Designing a minibinder against an expansin-like protein

The target was an expansin-like EG45 domain-containing protein from Magnoliopsida.

Target sequence: MKMQKQRVLTFLLFTASLTFPSLIHSLGAKCAANAPSVQQTQVGNGYPPKFMVEVQNNCPMCPVINIHLKCGGFPQALVNPRLLKVVAPDDCVVNGGLPLSPLQEISFNYSHQKFLMHPSSWSFQCE

Starting binder sequence: GPSPAQQRRLNRLFRLLRRLKRLIVLYKYNGGTPAQLRRAERTYRRMARLARRARRGANDEWSRITVRFLFRALRRARRFIRRARQ

Predicted starting complex, target first:
Amino acid sequence: MKMQKQRVLTFLLFTASLTFPSLIHSLGAKCAANAPSVQQTQVGNGYPPKFMVEVQNNCPMCPVINIHLKCGGFPQALVNPRLLKVVAPDDCVVNGGLPLSPLQEISFNYSHQKFLMHPSSWSFQCE
Amino acid sequence: GPSPAQQRRLNRLFRLLRRLKRLIVLYKYNGGTPAQLRRAERTYRRMARLARRARRGANDEWSRITVRFLFRALRRARRFIRRARQ
């Protein structure tokens, strides 16, 4: 079972690569160099400080869904879960996992000592 | 797709855009010093020069869409910088 399934999947992927190299390159590499970006800028110097977080889809061709950030111990109370939802320790979902259109940006603010944030996973929906 | 040289230009342009946006946000929300505005203006000019090069090399759909977006972002930044200097 597992050997037959693995061999069939490997054969199909190998055959597709040989027959349509341009298509396979597109499927595997589309937007690969255009990962979403997260940028934080301090926008208030009070106590606690205030930060603006900007998340951008850097792909000009494809929407992106299910953007997850490593967010440390970010507390849910700091932000509307529609914008950033804490789903596990060090794991936050942007925009409820809903699509950002090509090159679209979403932003939100929080007031707290800075949490480091960087993208951990995402899926480009290329057609 | 874009040539390797064009890909390098577009990647640099995204880095410049992120820097430019950060400088504008800092100016708007952190006191708005003349030094911050000058740095934003220098970054804008550097980005605009490189964007014009990228436009000349935009011979594929990816590049054309990206360059159009970059020039829209440059126009927004230019309007902000001009207003801030009044």

Binding was never measured; every structure and outcome described here was computed.

Following K21L/R22V, predicted binding was greatly reduced relative to the starting design. Lys21, in the binder's first helix, had formed a salt bridge with target Glu105, while Arg22 only grazed target Gln39, Gln40 and Thr41. The variant could not be placed reliably on the target. Leucine cannot pair with a carboxylate, so the missing charge was a plausible cause, although either change could have contributed.

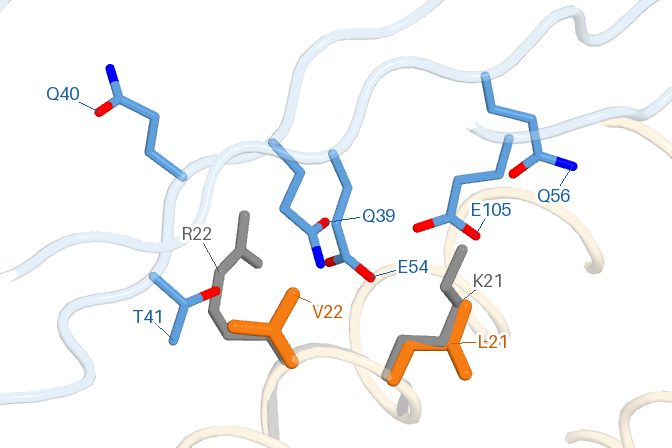
K21L/R22V overlaid on the earlier design's pose near target Gln39, Thr41 and Glu105, with old side chains gray, new ones orange and target residues blue. These views use one predicted model apiece and draw its polar contacts as dashes; the text counts only contacts that most of the models share.

In the W62Q variant, the predicted interaction was strengthened. Trp62, in the binder's third helix, had rested against target Cys31, Asn34, Pro60 and Met61, whereas glutamine touched only Pro60 and Met61. Broader contact was therefore not necessarily better, and this loop surface may have suited a slimmer, more polar side chain. This variant became the working design.

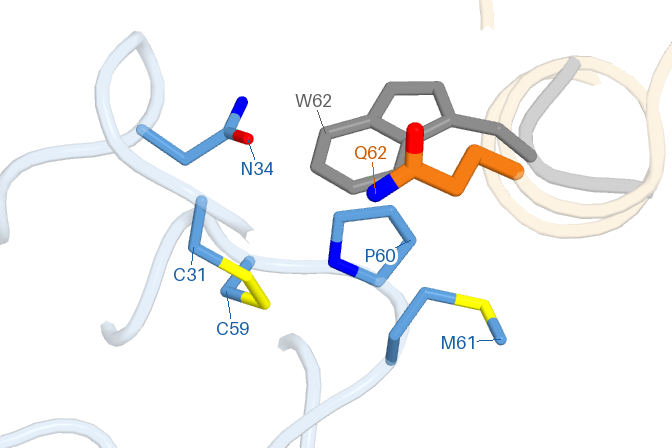
W62Q beside target Cys31, Asn34, Pro60 and Met61.

The V25I/Q62H variant was predicted to be a stronger binder than the working design. In the first helix, isoleucine lay against target Thr41 as valine had, and its extra carbon may have covered that strand residue more fully. His62 kept the contact with target Pro60, whose ring suits a flat neighbor, but gave up Met61. The credit could not be divided, and both changes were carried forward.

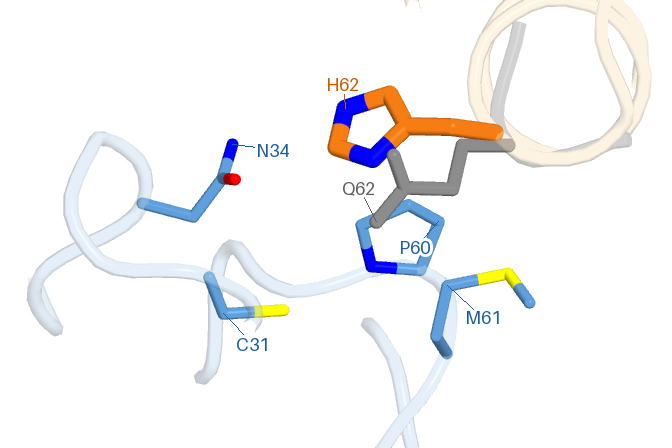
Q62H near target Asn34, Pro60 and Met61.

Engineered into the working design, R18F/F69L sharply loosened predicted binding, leaving no dependable bound arrangement. Arg18, in the first helix, had lain against target Ser37 and made a backbone hydrogen bond to Gln39, while Phe69, in the third, had covered target Leu103. A phenyl ring may have fitted poorly among polar residues, or the smaller Leu69 may have left a hydrophobic contact incomplete.

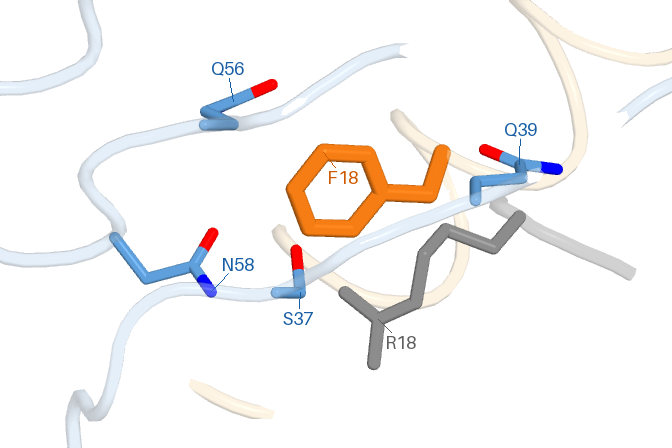
R18F near target Ser37, Gln39, Gln56 and Asn58.

Following Y29F/E61R, predicted binding was essentially unaltered, and neither change was kept. Binder Tyr29 had touched target Val43 and Met52, and phenylalanine retained only Val43. At binder position 61, arginine leaned on target Met61 just as glutamate had. Unless the effects cancelled, neither the tyrosine hydroxyl nor the sign of the charge at 61 mattered much.

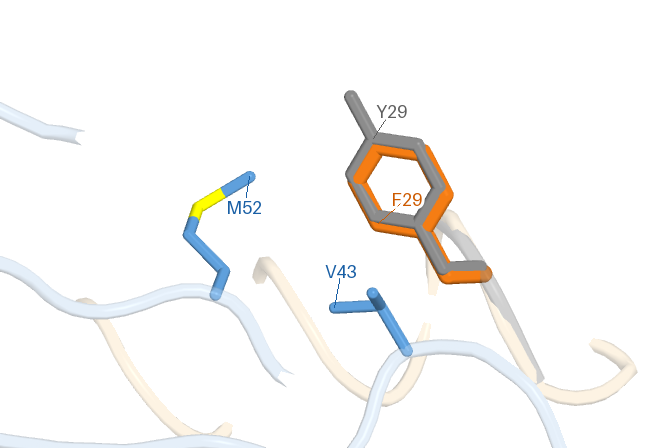
Y29F beside target Val43 and Met52.

In the N30L/I65M variant, the modelled interaction was weakened. Asn30, in the loop after the binder's first helix, had formed hydrogen bonds with the backbone of target Gln42 and with Asn45. Leucine, which has no polar side-chain atoms, settled against target Val43 and Gly44 instead. Binder Met65 touched target Pro60 as isoleucine had, so the lost hydrogen bonds were the likelier explanation.

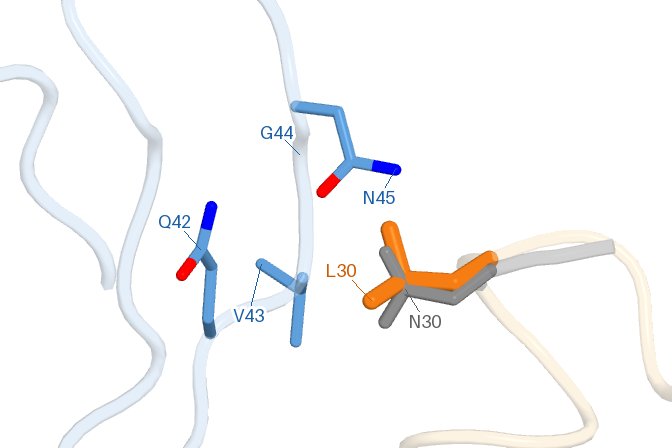
N30L among target Gln42, Val43, Gly44 and Asn45.

The F14H/R18Q variant was predicted to be a weaker binder than the working design. Phe14, in the first helix, had contacted target Leu103, whereas histidine lay against Asn58. Gln18 preserved the backbone hydrogen bond to target Gln39 but no longer touched Ser37. Arginine's reach may have been useful here, though the two changes could not be separated.

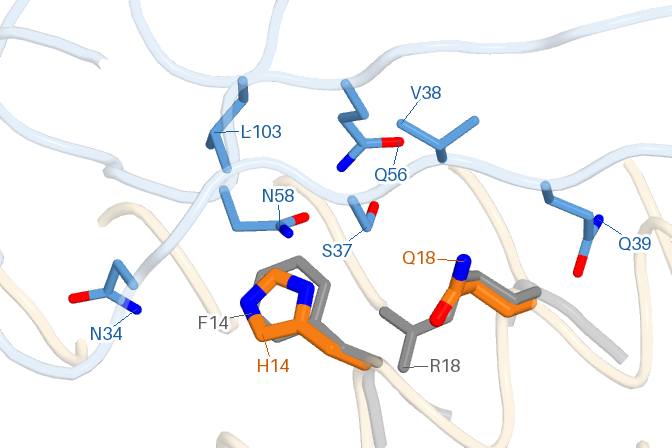
F14H/R18Q near target Ser37, Gln39, Asn58 and Leu103.

Introduced into the working design, Y29Q/H62Y greatly loosened predicted binding. Gln29 stayed on target Val43, lost Met52 and formed a hydrogen bond with Asn45. Tyr62 kept target Pro60 and added packing and a hydrogen bond with Asn34. Meanwhile, binder Asn30 lost its bonds to target Gln42 and Asn45, and binder Gln7 left target Ala33. The new contacts apparently came at the expense of more valuable ones, perhaps because Gln29 competed for Asn45 or the larger ring at 62 shifted the binder.

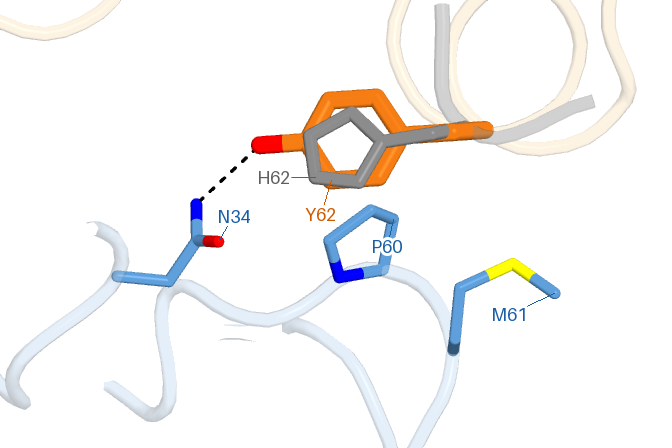
H62Y beside target Asn34, Pro60 and Met61.

Following R18H/R22Y, computed binding fell steeply. His18 kept the backbone bond to target Gln39 and hydrogen-bonded to Ser37 in place of packing against it. In the working design, binder Arg22 lay along target Gln39 and Thr41, with hydrogen bonds to Gln39 and the Gln40 backbone. Tyrosine retained only the packing on Thr41, suggesting that a rigid ring could not replace arginine's flexible chain and hydrogen-bond donors along this strand.

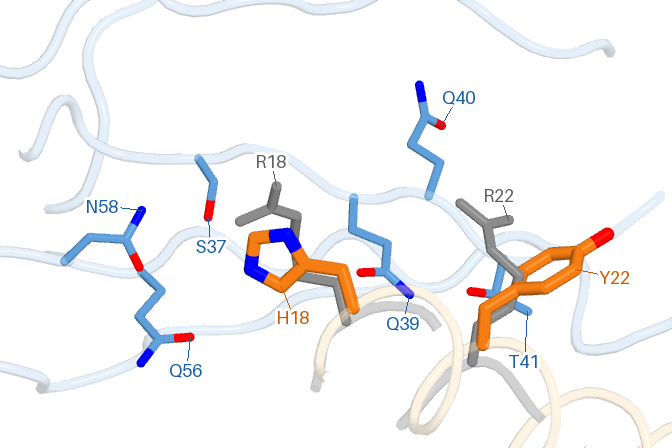
R18H/R22Y beside target Ser37, Gln39, Gln40 and Thr41.

In the H62N variant, the predicted interaction was weakened. Asparagine touched target Pro60 just as histidine had, so the contacts did not explain the decline. Its smaller side chain may simply have covered the proline less well.

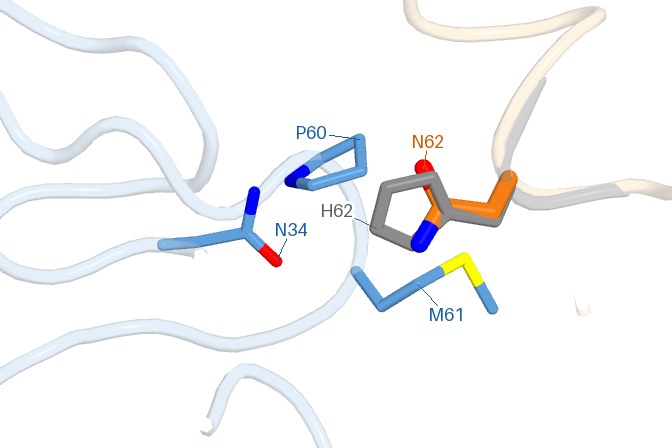
H62N near target Asn34, Pro60 and Met61.

The I25H/H62Q variant was expected to bind far more weakly than the working design and had no trustworthy placement on the target. Binder Ile25 had rested on target Thr41, and His62 on Pro60. Because glutamine at 62 had served in an earlier working design, suspicion fell mainly on His25, which put a polar ring where a branched hydrocarbon had fitted.

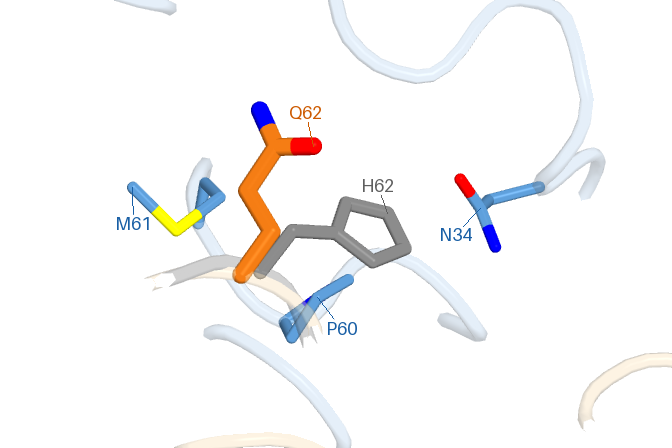
H62Q overlaid on the earlier design's pose near target Asn34, Pro60 and Met61.

Engineered into the working design, R18K/I25W severely loosened predicted binding, again without a reliable bound structure. Lysine kept the positive charge at binder position 18, beside target Ser37 and Gln39, but lacked arginine's broad hydrogen-bonding tip. Tryptophan was much bulkier than the isoleucine on target Thr41. Crowding at 25 was a reasonable inference, although the lysine could have shared the blame.

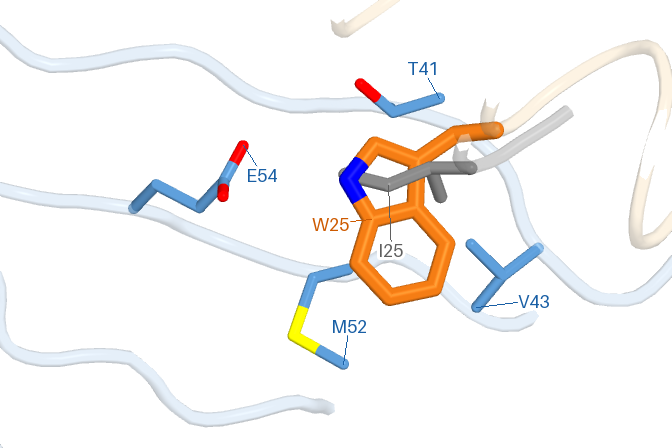
I25W near target Thr41, Val43, Met52 and Glu54.

Following R19Q/N30E, predicted binding was greatly reduced. Binder position 19 only brushed target Gln39 with either side chain. Glu30, however, lost asparagine's hydrogen bonds to target Gln42 and Asn45 and made only glancing contact with them. Glutamate is longer, charged and unable to donate a side-chain hydrogen bond. Together with the leucine result, this suggested that the site favored a short, neutral amide.

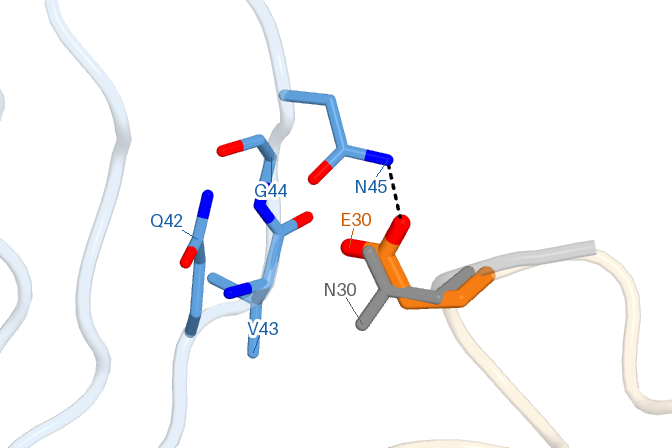
N30E among target Gln42, Val43, Gly44 and Asn45.

In the R22N variant, the computed interaction was weakened. Asparagine formed a hydrogen bond with target Thr41 but gave up arginine's packing along the strand and its bonds to Gln39 and the Gln40 backbone. This single change showed that Arg22 itself mattered to the prediction, probably because it was long enough to span neighboring strand residues.

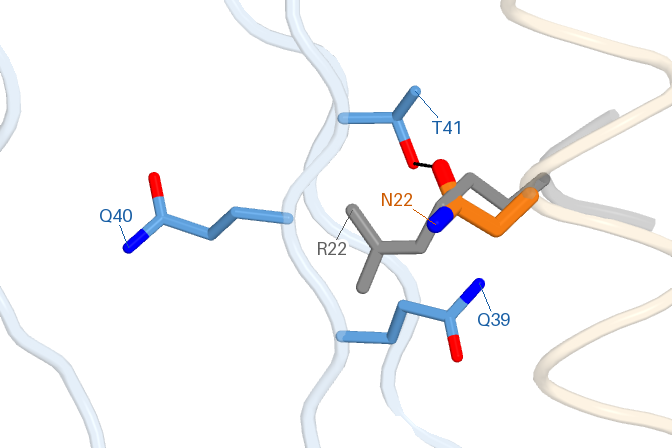
R22N beside target Gln39, Gln40 and Thr41.

The R9L variant was about the same as the working design in predicted binding and was not adopted. Neither arginine nor leucine at this first-helix position touched the target consistently, which fitted the lack of effect.

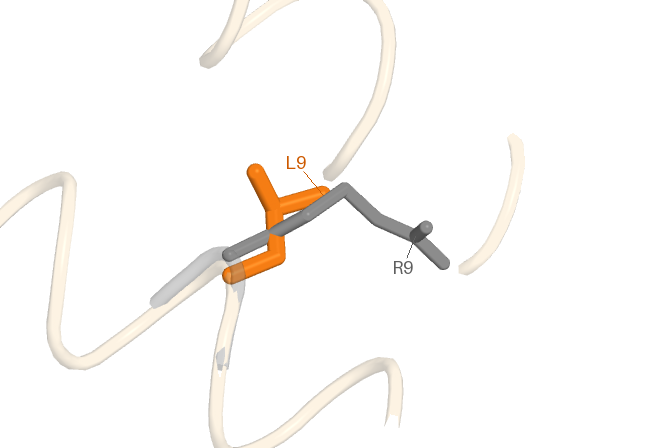
R9L, with no target residue close enough to be drawn.

Introduced into the working design, F14L/L26Q tightened predicted binding. Both first-helix positions gave up packing: Leu14 left target Leu103 and only skimmed Asn58, while Gln26 scarcely met Thr41, on which leucine had rested. Elsewhere, binder Asn11 gained a hydrogen bond to target Asn34, Arg18 gained one to Ser37, and His62 picked up target Met61. The changes may have let the binder settle more favorably, though neither could be credited alone. Both entered the working design.

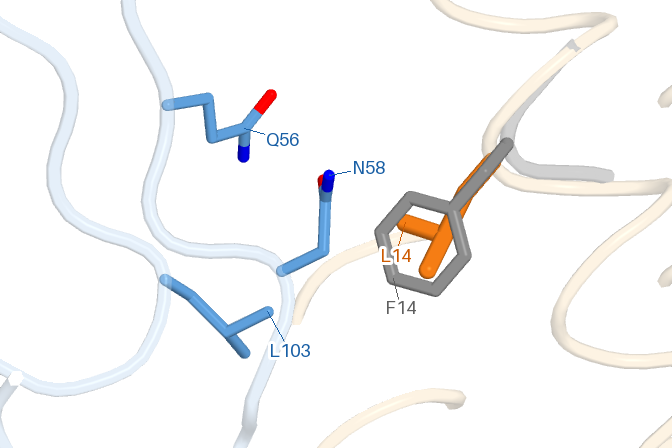
F14L near target Gln56, Asn58 and Leu103.

Following R9L/M47L, predicted binding was largely unaltered, and the working design was retained. Neither position 9 nor position 47, in the binder's second helix, made lasting contact with the target before or after. Binder Arg18 gained a hydrogen bond to target Asn58 while Arg22 lost its bond to the Gln40 backbone, possibly an even trade.

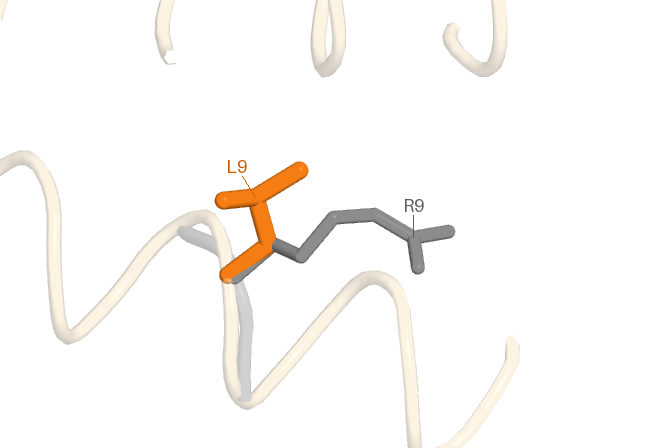
R9L, shown without target residues because none lay close enough.

In the L70F variant, the modelled interaction was greatly weakened. Neither side chain at this third-helix position had steady contact with the target. Nevertheless, binder Asn11 lost its hydrogen bond to target Asn34, and Arg18 lost both its bond and its packing with Ser37. The larger ring may have disturbed the packing of the binder's own helices, displacing residues that did face the target.

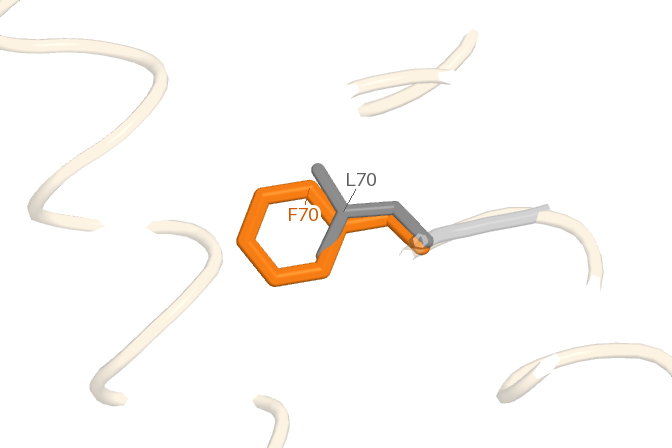
L70F, with no target residue near enough to appear.

The L70F/R76K variant was predicted to be a much weaker binder than the working design. Both third-helix positions remained without consistent target contact, yet binder Asn11 again lost its bond to target Asn34, and His62 left Met61. Since L70F alone had caused a large decline, it probably accounted for this one, and the conservative change at 76 did not rescue it.

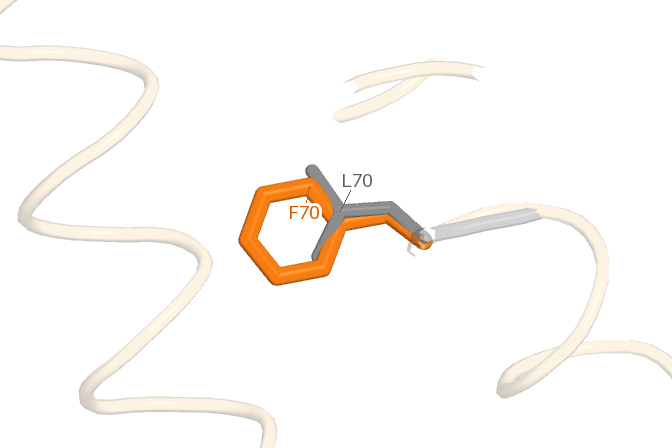
L70F in the double variant, with no target residue within drawing range.

The best design overall was the working design carrying F14L/V25I/L26Q/W62H relative to the start. It was predicted to bind far better than the starting design, and its interface was modelled with confidence.

Final binder sequence: GPSPAQQRRLNRLLRLLRRLKRLIIQYKYNGGTPAQLRRAERTYRRMARLARRARRGANDEHSRITVRFLFRALRRARRFIRRARQ

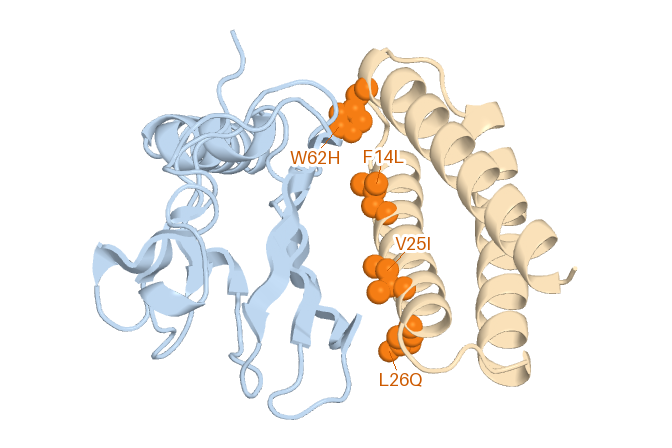
The final complex, with the target pale blue, the binder pale orange and side chains that differ from the start as orange spheres.

The predictions favored a first helix laid along the target strand around Ser37 to Val43, with long polar side chains at binder positions 18 and 22. Arg18 engaged target Ser37 and Gln39, and Arg22 spanned Gln39 to Thr41. Beside them, the favored design had a positive Lys21 for target Glu54 and Glu105, a branched hydrophobic Ile25 for Thr41, and an aromatic residue at 29 for Val43. At the ends of this stretch, binder Gln7 and Asn11 met the target's Ala33 and Asn34, and the short amide of Asn30 bonded to Gln42 and Asn45. Leu14 and Gln26 were favored as a pair despite making little contact.

On the third helix, the predictions favored a medium-sized polar residue at 62, with histidine in the best design, against target Pro60 and Met61. Hydrophobic Ile65 and Phe69 covered target Pro60 and Leu103, while binder position 61 appeared to tolerate either charge.

The clearest things to avoid, from single changes, were asparagine at 22, tryptophan or asparagine at 62, and phenylalanine at 70, even though that position lay off the interface. Paired changes argued more tentatively against removing the charge at 21, replacing Arg18, placing rings at 22 or 25, and disrupting the hydrogen bonds of Asn30.